Mutating a nanobody against a calmodulin-like protein from Mytilus

The site on this calmodulin-like protein from Mytilus is largely helical and rich in glutamate, with a few exposed phenylalanines and basic residues among the acids. A binder has to cover the nonpolar patches without stranding charged groups that would otherwise be in water. Every structure described here, and every gain, loss or neutral effect, is a computational estimate and not a measurement.

The target sequence is: MAEQGLSEEQIAAIKHAFAIYDRGGEGVILTREIGTLMKSLGYNVPKDELVDIMNEVDFEGKGTIGIQEFMSVMVNRSKEEAFSKKLIDAFRVFDVRGKGVVDTEVVRHIFSSMEEEMPNEEIEEMLKEAKIDRDGNIKYEDFVRQIVR

The starting nanobody, a VHH of 126 residues, is: QVQLVESGGGLVQAGDSLRLSCAASGRTSRIRAMAWFRQAPGKEREFVAAIRMRSGSTYYADSVRGRFTISKDNAKNTVNLRMNSLKSEDTAIYYCAAATRFSTKKLYEEDQYDYWGQGTQVTVSS

Computed backbone of the complex, before any changes:
């Protein structure tokens, strides 16, 4: 559905892939197979994020999830990637050498320039949680992934 | 610094729909996630649904998935819970909660939320 940010083609592919892992035809897959299934759909998820996803979708620890649960994982991932891409593209403009880092002033600049105004206090709180290296630099792809989640 | 006010609760019949709203005021730009929890008589408060305010990612308890929809209204700093196909088991006080801390890893846990509303009663009769 367009509301969720997935095309009909994407939804069909997700349902098809889910059916392959639904071994009993009971409408469920193993929770631990989520990562492999997402990878087969082109989504490479770092292990720490995958653990978070599994805990969020199966917090009761049943060990299995249905198509509704898996679809919600894919919809959420799509929304997060769209938002992240927008920010990462903005950071890349300032990453002239392509090193994957920017300094904290670039971070302040980008967030102060957003369509939604962000007060300086909010920007500084965000920066307090960032992993800043000895040179005052931030790996912005990791930072964006953290703030989106 | 953040105040949350729930509305929309009431008495309905099984099978009916109801829409709860949570209006946030104060330092709302710091809100990273909003959630609904509920507490039925004699039971512990339990997670219902959550939304990440920047990405729009949504999360649901198994007991409400497919029946309830959480959404946000960008213009009004409000979060809504549309509750369809209500059952008597949905009878509870519904609480709105907001998280302003950067870490929002386990949105189903109460300790992730810094601010809470007063609650609104939903009663579903058969």
């Amino acid at each position: 559905m367009a509301e969720q940010g997935l095309s009909e083609e994407q939804i069909a592919a997700i349902k098809h892939a889910f059916a392959i892992y639904d071994r009993g035809g009971e409408g469920v897959i193993l929770t631990r197979e989520i990562g492999t299934l997402m990878k087969s759909l082109g989504y490479n998820v770092p292990k720490d994020e995958l653990v978070d996803i599994m805990n969020e979708v199966d917090f009761e620890g049943k060990g299995t999830i249905g198509i509704q649960e898996f679809m919600s994982v894919m919809v959420n991932r799509s929304k997060e990637e769209a938002f992240s891409k927008k920010l990462i593209d903005a950071f890349r403009v300032f990453d002239v050498r392509g090193k994957g880092v920017v300094d904290t002033e670039v971070v302040r600049h980008i967030f102060s320039s957003m369509e939604e105004e962000m007060p300086n206090e909010e920007i500084e709180e965000m920066l307090k949680e960032a992993k800043i290296d000895r040179d005052g630099n931030i790996k912005y792809e990791d930072f964006v992934r953290q703030i989106v989640r | 610094q953040v105040q949350l006010v729930e509305s929309g609760g009431g008495l309905v019949q099984a099978g009916d729909s109801l829409r709860l709203s949570c209006a946030a005021s104060g330092r709302t730009s710091r809100i990273r996630a909003m959630a609904w929890f509920r507490q039925a008589p004699g039971k512990e408060r339990e997670f219902v649904a959550a939304i990440r305010m920047r990405s729009g990612s949504t999360y649901y308890a198994d007991s409400v998935r497919g029946r309830f929809t959480i959404s946000k209204d960008n213009a009004k700093n409000t979060v809504n819970l549309r509750m369809n196909s209500l059952k008597s088991e949905d009878t509870a006080i519904y609480y709105c909660a907001a998280a302003t801390r950067f870490s929002t890893k386990k949105l189903y846990e109460e300790d992730q939320y810094d601010y809470w509303g007063q609650g609104t009663q939903v009663t579903v009769s058969s």

Numbering runs sequentially along each chain, not by an antibody scheme. In the starting model, the binder's CDR2 lies along the target's Glu56, Asn76, Lys79, Glu80 and Phe83. The binder's Phe47, Ala61 and Tyr108 gather around the target's Phe59, while its Asp62 and Arg65 form salt bridges with the target's Lys62 and Glu69. All mutations are in the binder, and each variant is built on and compared with the current lead, initially this starting design.

With tyrosine in place of Arg101, the binder is predicted to hold the target less tightly. This CDR3 arginine has no consistent contact with the target, and the variant cannot be placed reliably, so contacts do not explain the loss. A positive charge may help near so acidic a protein even without a fixed partner. Arg101 stays.

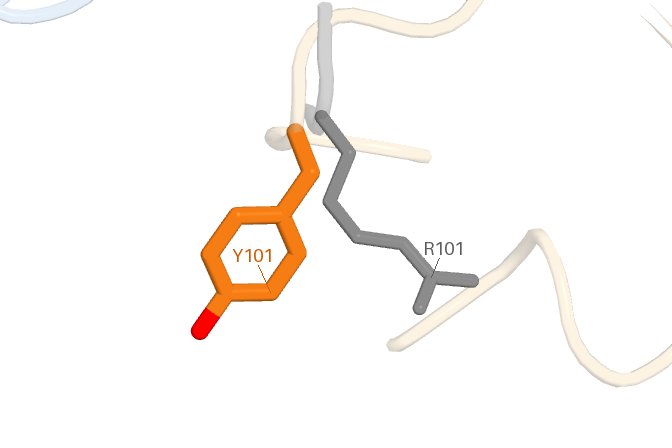
Tyrosine in place of Arg101, with the old side chain gray and the new one orange; target residues, blue in these close-ups, are too distant to be drawn here. Throughout, dashed lines are the polar contacts of just the one model drawn; some don't hold up in repeat predictions, and the text doesn't count them.

With glycine in place of Ser57 and tyrosine in place of Phe102, the binder is expected to bind far worse. Ser57, in CDR2, hydrogen-bonds to the target's Glu80 and to the backbone of its Asn76. Phe102, in CDR3, rests against the target's Met126, Glu129, Gln146 and Ile147. Glycine removes the hydroxyl from the first site and tyrosine adds one to a partly nonpolar contact at the second. The variant has no dependable binding geometry, and either mutation could be responsible. Neither is kept.

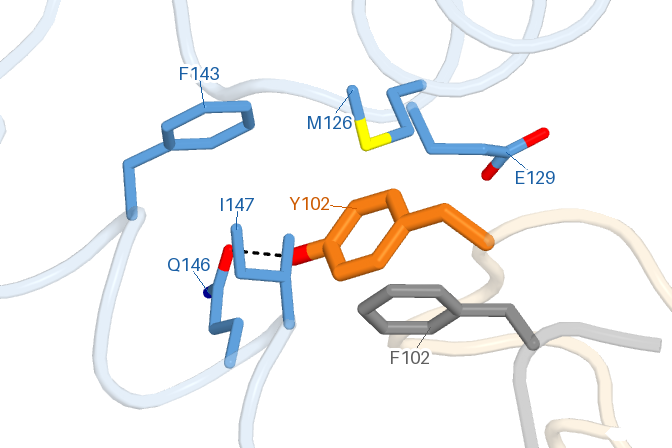
Tyrosine in place of Phe102, near the target's Met126, Glu129, Phe143, Gln146 and Ile147.

The binder with alanine in place of Ser55 is a stronger predicted hit than the current lead. The CDR2 serine lies against the target's Glu80, and alanine keeps that contact while also meeting Phe83. A methyl group probably suits the aromatic ring better than a hydroxyl does. Elsewhere, the binder's Ser29 reaches the target's Pro119 and its Arg65 hydrogen-bonds to the target's Ser72. Hydrogen bonds to the target's backbone at Arg149 and Asn76 are lost, as is the contact of the binder's Phe102 with the target's Ile147. This variant becomes the current lead.

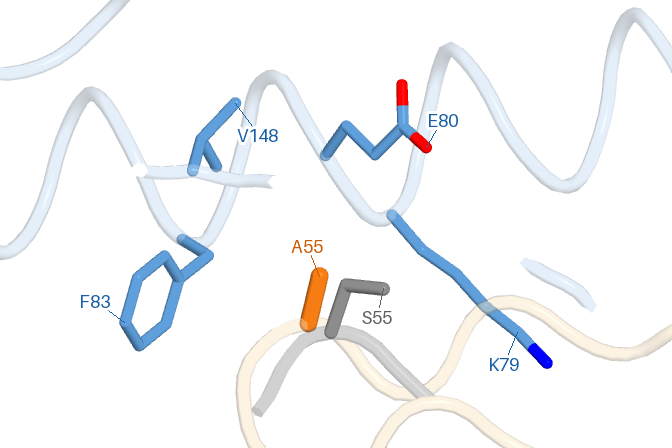
Alanine in place of Ser55, near the target's Lys79, Glu80, Phe83 and Val148.

The variant with leucine in place of Tyr59 and asparagine in place of Lys105 looks like a better binder in the prediction. In CDR2, the tyrosine contacts the target's Glu56, whereas leucine contacts both Glu56 and Phe59, a natural partner for an aliphatic side chain. In CDR3, the lysine's salt bridge with the target's Asp52 gives way to an asparagine that only grazes Asp52, Glu56 and Arg149. The binder's Ser57 settles against the target's Glu80, and its Ser29 leaves the target's Pro119. This comparison cannot divide the credit, and both mutations are carried forward.

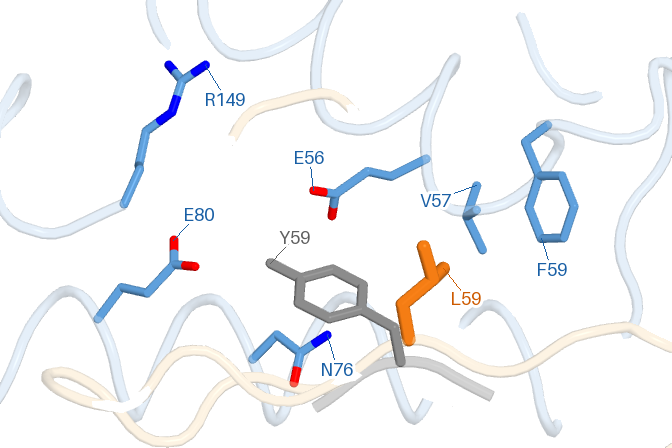
Leucine in place of Tyr59, near the target's Glu56, Val57, Phe59, Asn76, Glu80 and Arg149.

For threonine in place of Arg54 together with methionine in place of Tyr108, the computed call is far worse. In the current lead, Arg54 of CDR2 only brushes the target's Phe83, Met126 and Ile147, while Tyr108 of CDR3 leans on the target's Phe59. The pair removes a positive charge and an aromatic ring at once, and the model no longer settles on a convincing complex. The loss cannot be assigned to either mutation, and both are dropped.

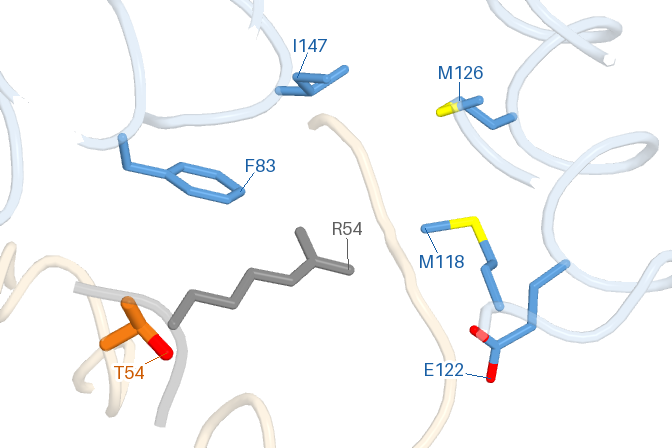
Threonine in place of Arg54, near the target's Phe83, Met118, Glu122, Met126 and Ile147.

With proline in place of Thr58, the modelled binder appears to bind much less tightly. This CDR2 threonine hydrogen-bonds through its backbone to the target's Asn76. Proline has no amide hydrogen and restricts the main chain, so it may disrupt that bond or the shape of the strand. This is an inference, since the variant's position on the target is uncertain. The current lead is unchanged.

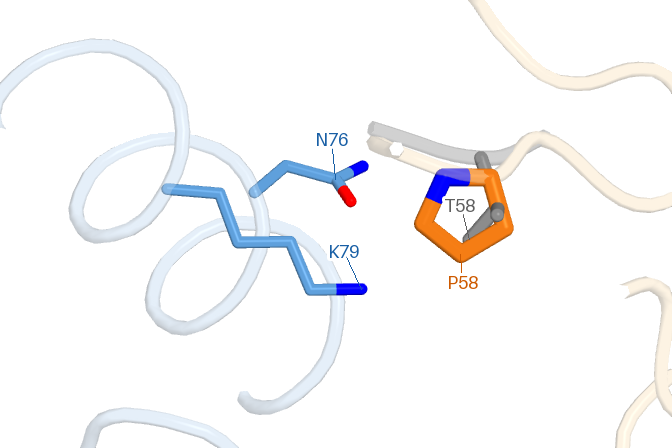
Proline in place of Thr58, with the variant laid onto the earlier design's pose near the target's Asn76 and Lys79.

With arginine in place of both Leu59 and Asn105, the binder is expected to bind far worse, and no trustworthy complex emerges. The leucine sits against the target's Glu56 and Phe59, and the asparagine lightly touches its Asp52, Glu56 and Arg149. The acids might seem to invite arginine, but both positions also lie near the target's Arg149, so repulsion or crowding is possible. The two effects cannot be separated, and neither mutation is kept.

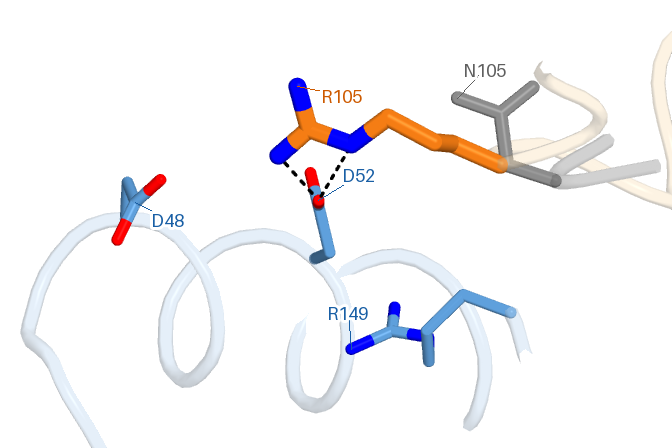
Arginine in place of Asn105, near the target's Asp48, Asp52 and Arg149.

The binder with tyrosine in place of Leu59 is a weaker predicted hit than the current lead. The restored tyrosine contacts the target's Glu56 but misses the Phe59 that leucine reaches, and the binder's Ser57 no longer rests against the target's Glu80. Because Asn105 is still present, this reversal isolates position 59 and supports leucine in its own right, probably for its closer nonpolar fit. Leucine stays.

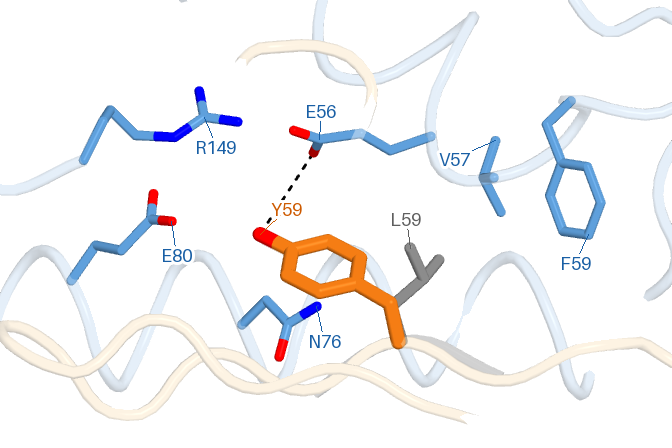
Tyrosine in place of Leu59, near the target's Glu56, Val57, Phe59, Asn76, Glu80 and Arg149.

The variant with valine in place of Phe102 looks neither better nor worse in the prediction. The ring lies against the target's Glu129 and Gln146, while valine only just reaches Glu129. Contact with these polar side chains seems to contribute little, so a visible contact need not be an important one. The current lead keeps Phe102.

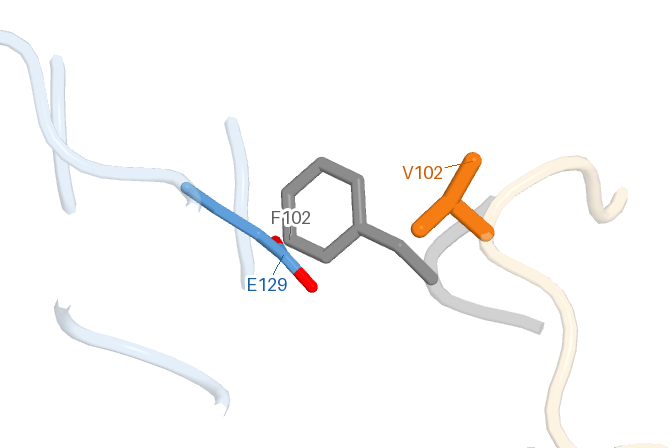
Valine in place of Phe102 near the target's Glu129, with the old binder laid onto the new pose.

For valine in place of Arg52, the computed call is far worse. This CDR2 arginine forms a salt bridge with the target's Glu56 and lies against its Arg149. Valine touches the target's Glu56 and Phe59, but offers no charge, and the binder adopts a different pose. The salt bridge probably helps set the nanobody's orientation, and the new nonpolar contact does not make up for it. Arg52 is retained.

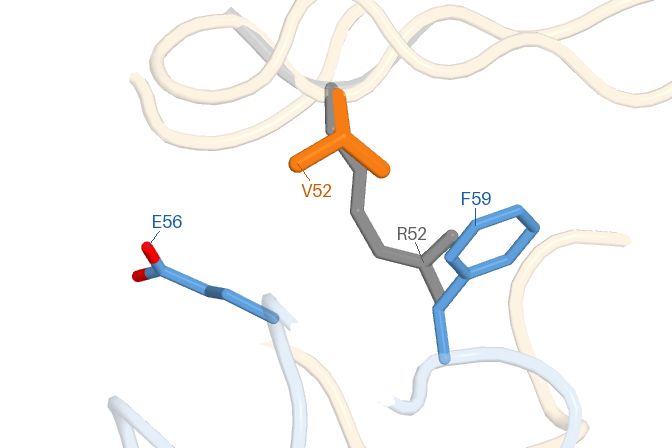
Valine in place of Arg52 near the target's Glu56 and Phe59, with the old binder laid onto the new pose.

With tyrosine in place of Arg32, the binder is predicted to bind much less tightly. This CDR1 arginine has no persistent contact in the current lead, although it hydrogen-bonds to the backbone of the target's Ile147 in the starting model. The variant cannot be placed with confidence, leaving the cause open. Losing a positive charge near the target's Glu122 is one possibility. Arg32 stays.

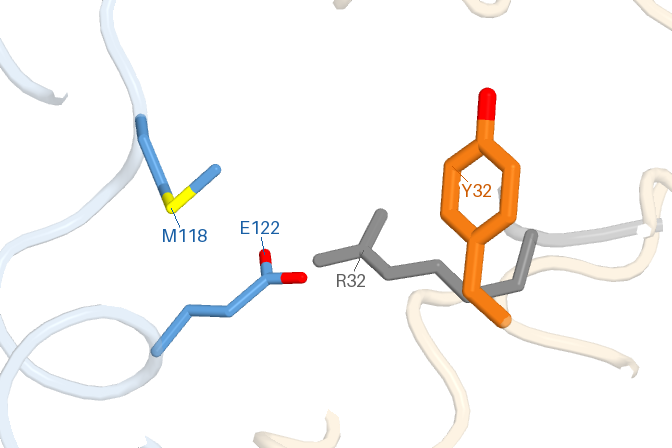
Tyrosine in place of Arg32, near the target's Met118 and Glu122.

With aspartate in place of Thr58, the binder is expected to bind better. Both residues make the same backbone hydrogen bond to the target's Asn76, so the contacts do not account for the gain. Unlike proline, aspartate preserves an ordinary backbone, and its charge may benefit from the target's nearby Lys79, though no salt bridge is seen in this model. This variant becomes the current lead.

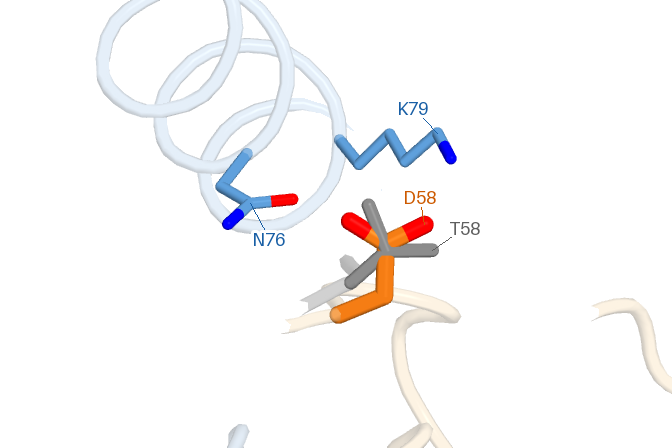
Aspartate in place of Thr58, near the target's Asn76 and Lys79.

The binder with glutamine in place of Tyr108 is a weaker predicted hit. Glutamine touches the target's Phe59 as tyrosine does, though a flexible polar side chain may be a poorer partner for the ring. The binder's Asp58 gains a salt bridge with the target's Lys79, while its Asp62 loses contact with the target's Glu60. The mutation is not kept.

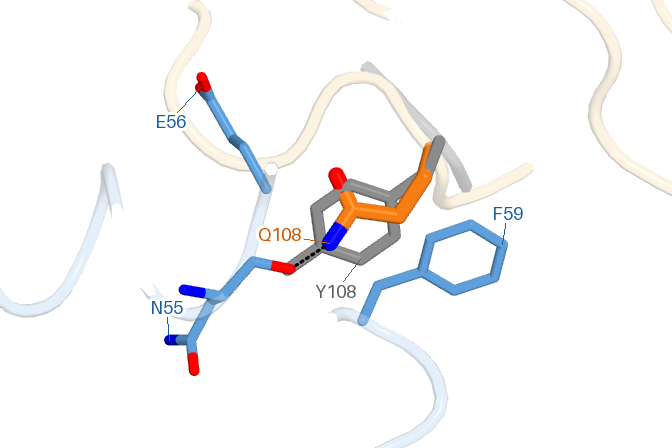
Glutamine in place of Tyr108, near the target's Asn55, Glu56 and Phe59.

The variant with leucine in place of Tyr108 also looks like a worse binder in the prediction. Leucine keeps the contact with the target's Phe59, so being nonpolar is apparently not enough. The binder's Arg32 loses a hydrogen bond to the backbone of the target's Arg149, and its Asn105 loses contact with the target's Asp52, which suggests a small shift in seating. Tyrosine stays.

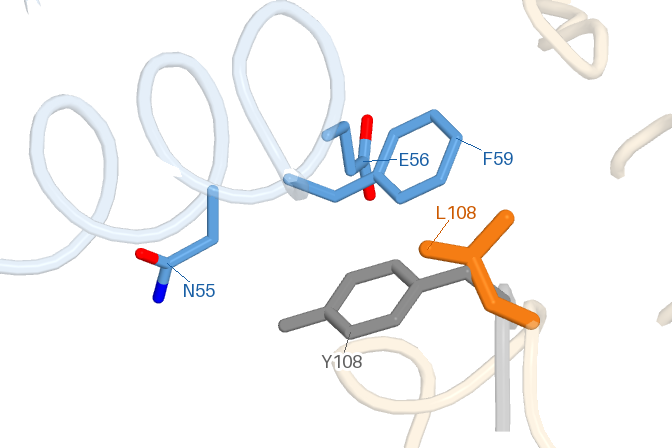
Leucine in place of Tyr108, near the target's Asn55, Glu56 and Phe59.

For phenylalanine in place of Ala55, the computed call is far worse. The ring keeps alanine's contacts with the target's Glu80 and Phe83 and adds Val148. The binder's Arg32 also gains a salt bridge with the target's Glu122, and its Asp62 gains contacts with the target's Glu60 and Lys62. However, the binder's Arg32, Arg54 and Gly56 lose their hydrogen bonds to the target's Arg149, Ile147 and Lys79, respectively. The bulky ring probably wedges the surfaces apart, and Ala55 is retained.

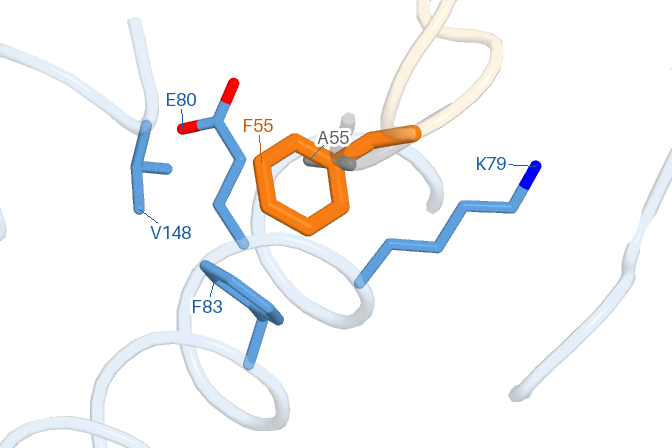
Phenylalanine in place of Ala55, near the target's Lys79, Glu80, Phe83 and Val148.

With alanine in place of Tyr108, the binder is predicted to bind about as tightly. Alanine still touches the target's Phe59. The binder's Arg52 and Asp58 gain salt bridges with the target's Glu80 and Lys79, and its Asp62 loses contact with the target's Glu60. The tyrosine ring therefore seems dispensable, and the contacts do not clearly explain why alanine is tolerated when glutamine and leucine are not. The current lead keeps Tyr108.

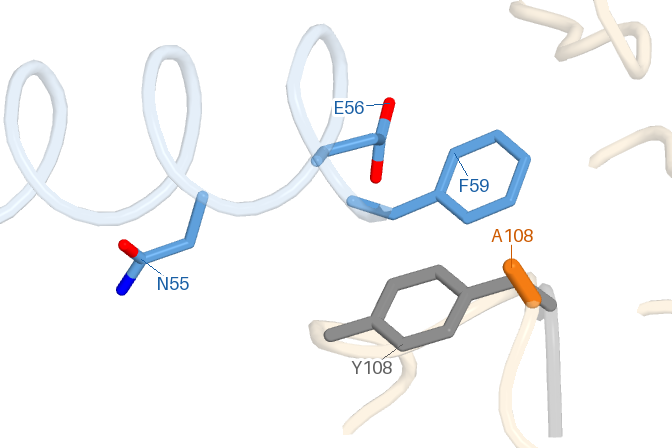
Alanine in place of Tyr108, near the target's Asn55, Glu56 and Phe59.

The best design overall carries alanine in place of Ser55, aspartate in place of Thr58, leucine in place of Tyr59 and asparagine in place of Lys105. It is predicted to bind far better than the starting nanobody, and its interface is modelled with confidence.

Its sequence is: QVQLVESGGGLVQAGDSLRLSCAASGRTSRIRAMAWFRQAPGKEREFVAAIRMRAGSDLYADSVRGRFTISKDNAKNTVNLRMNSLKSEDTAIYYCAAATRFSTNKLYEEDQYDYWGQGTQVTVSS

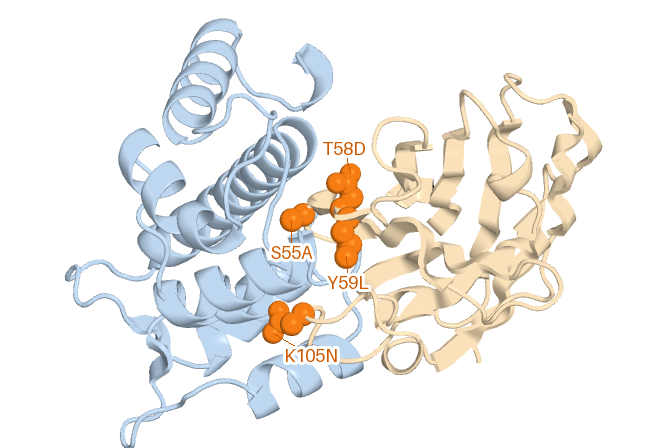
The whole final complex, with the target pale blue, the binder pale orange and the side chains that differ from the start as orange spheres.

The predictions favor a binder whose CDR2 carries the interface. They favor arginine at 52 to pair with the target's Glu56, and a small nonpolar residue at 55 against the target's Glu80 and Phe83. The binder's Gly56 and residue 58 make backbone hydrogen bonds to the target's Lys79 and Asn76, with aspartate preferred at 58. Leucine is preferred to tyrosine at 59, beside the target's Glu56 and Phe59, although its contact with the ring is not seen in every model. The framework contacts of Phe47, Asp62 and Arg65 persist but are untested, and Arg54, Ser57 and Asn105 are never mutated alone.

CDR3 appears to have some slack, accepting valine at 102 or alanine at 108 with no predicted gain. The predictions argue against a bulky ring at 55, proline at 58, valine at 52, arginines at 59 and 105 together, and glutamine or leucine at 108. They also favor keeping the binder's Arg32 and Arg101 over tyrosine, even where those arginines show no fixed partner on this acidic target.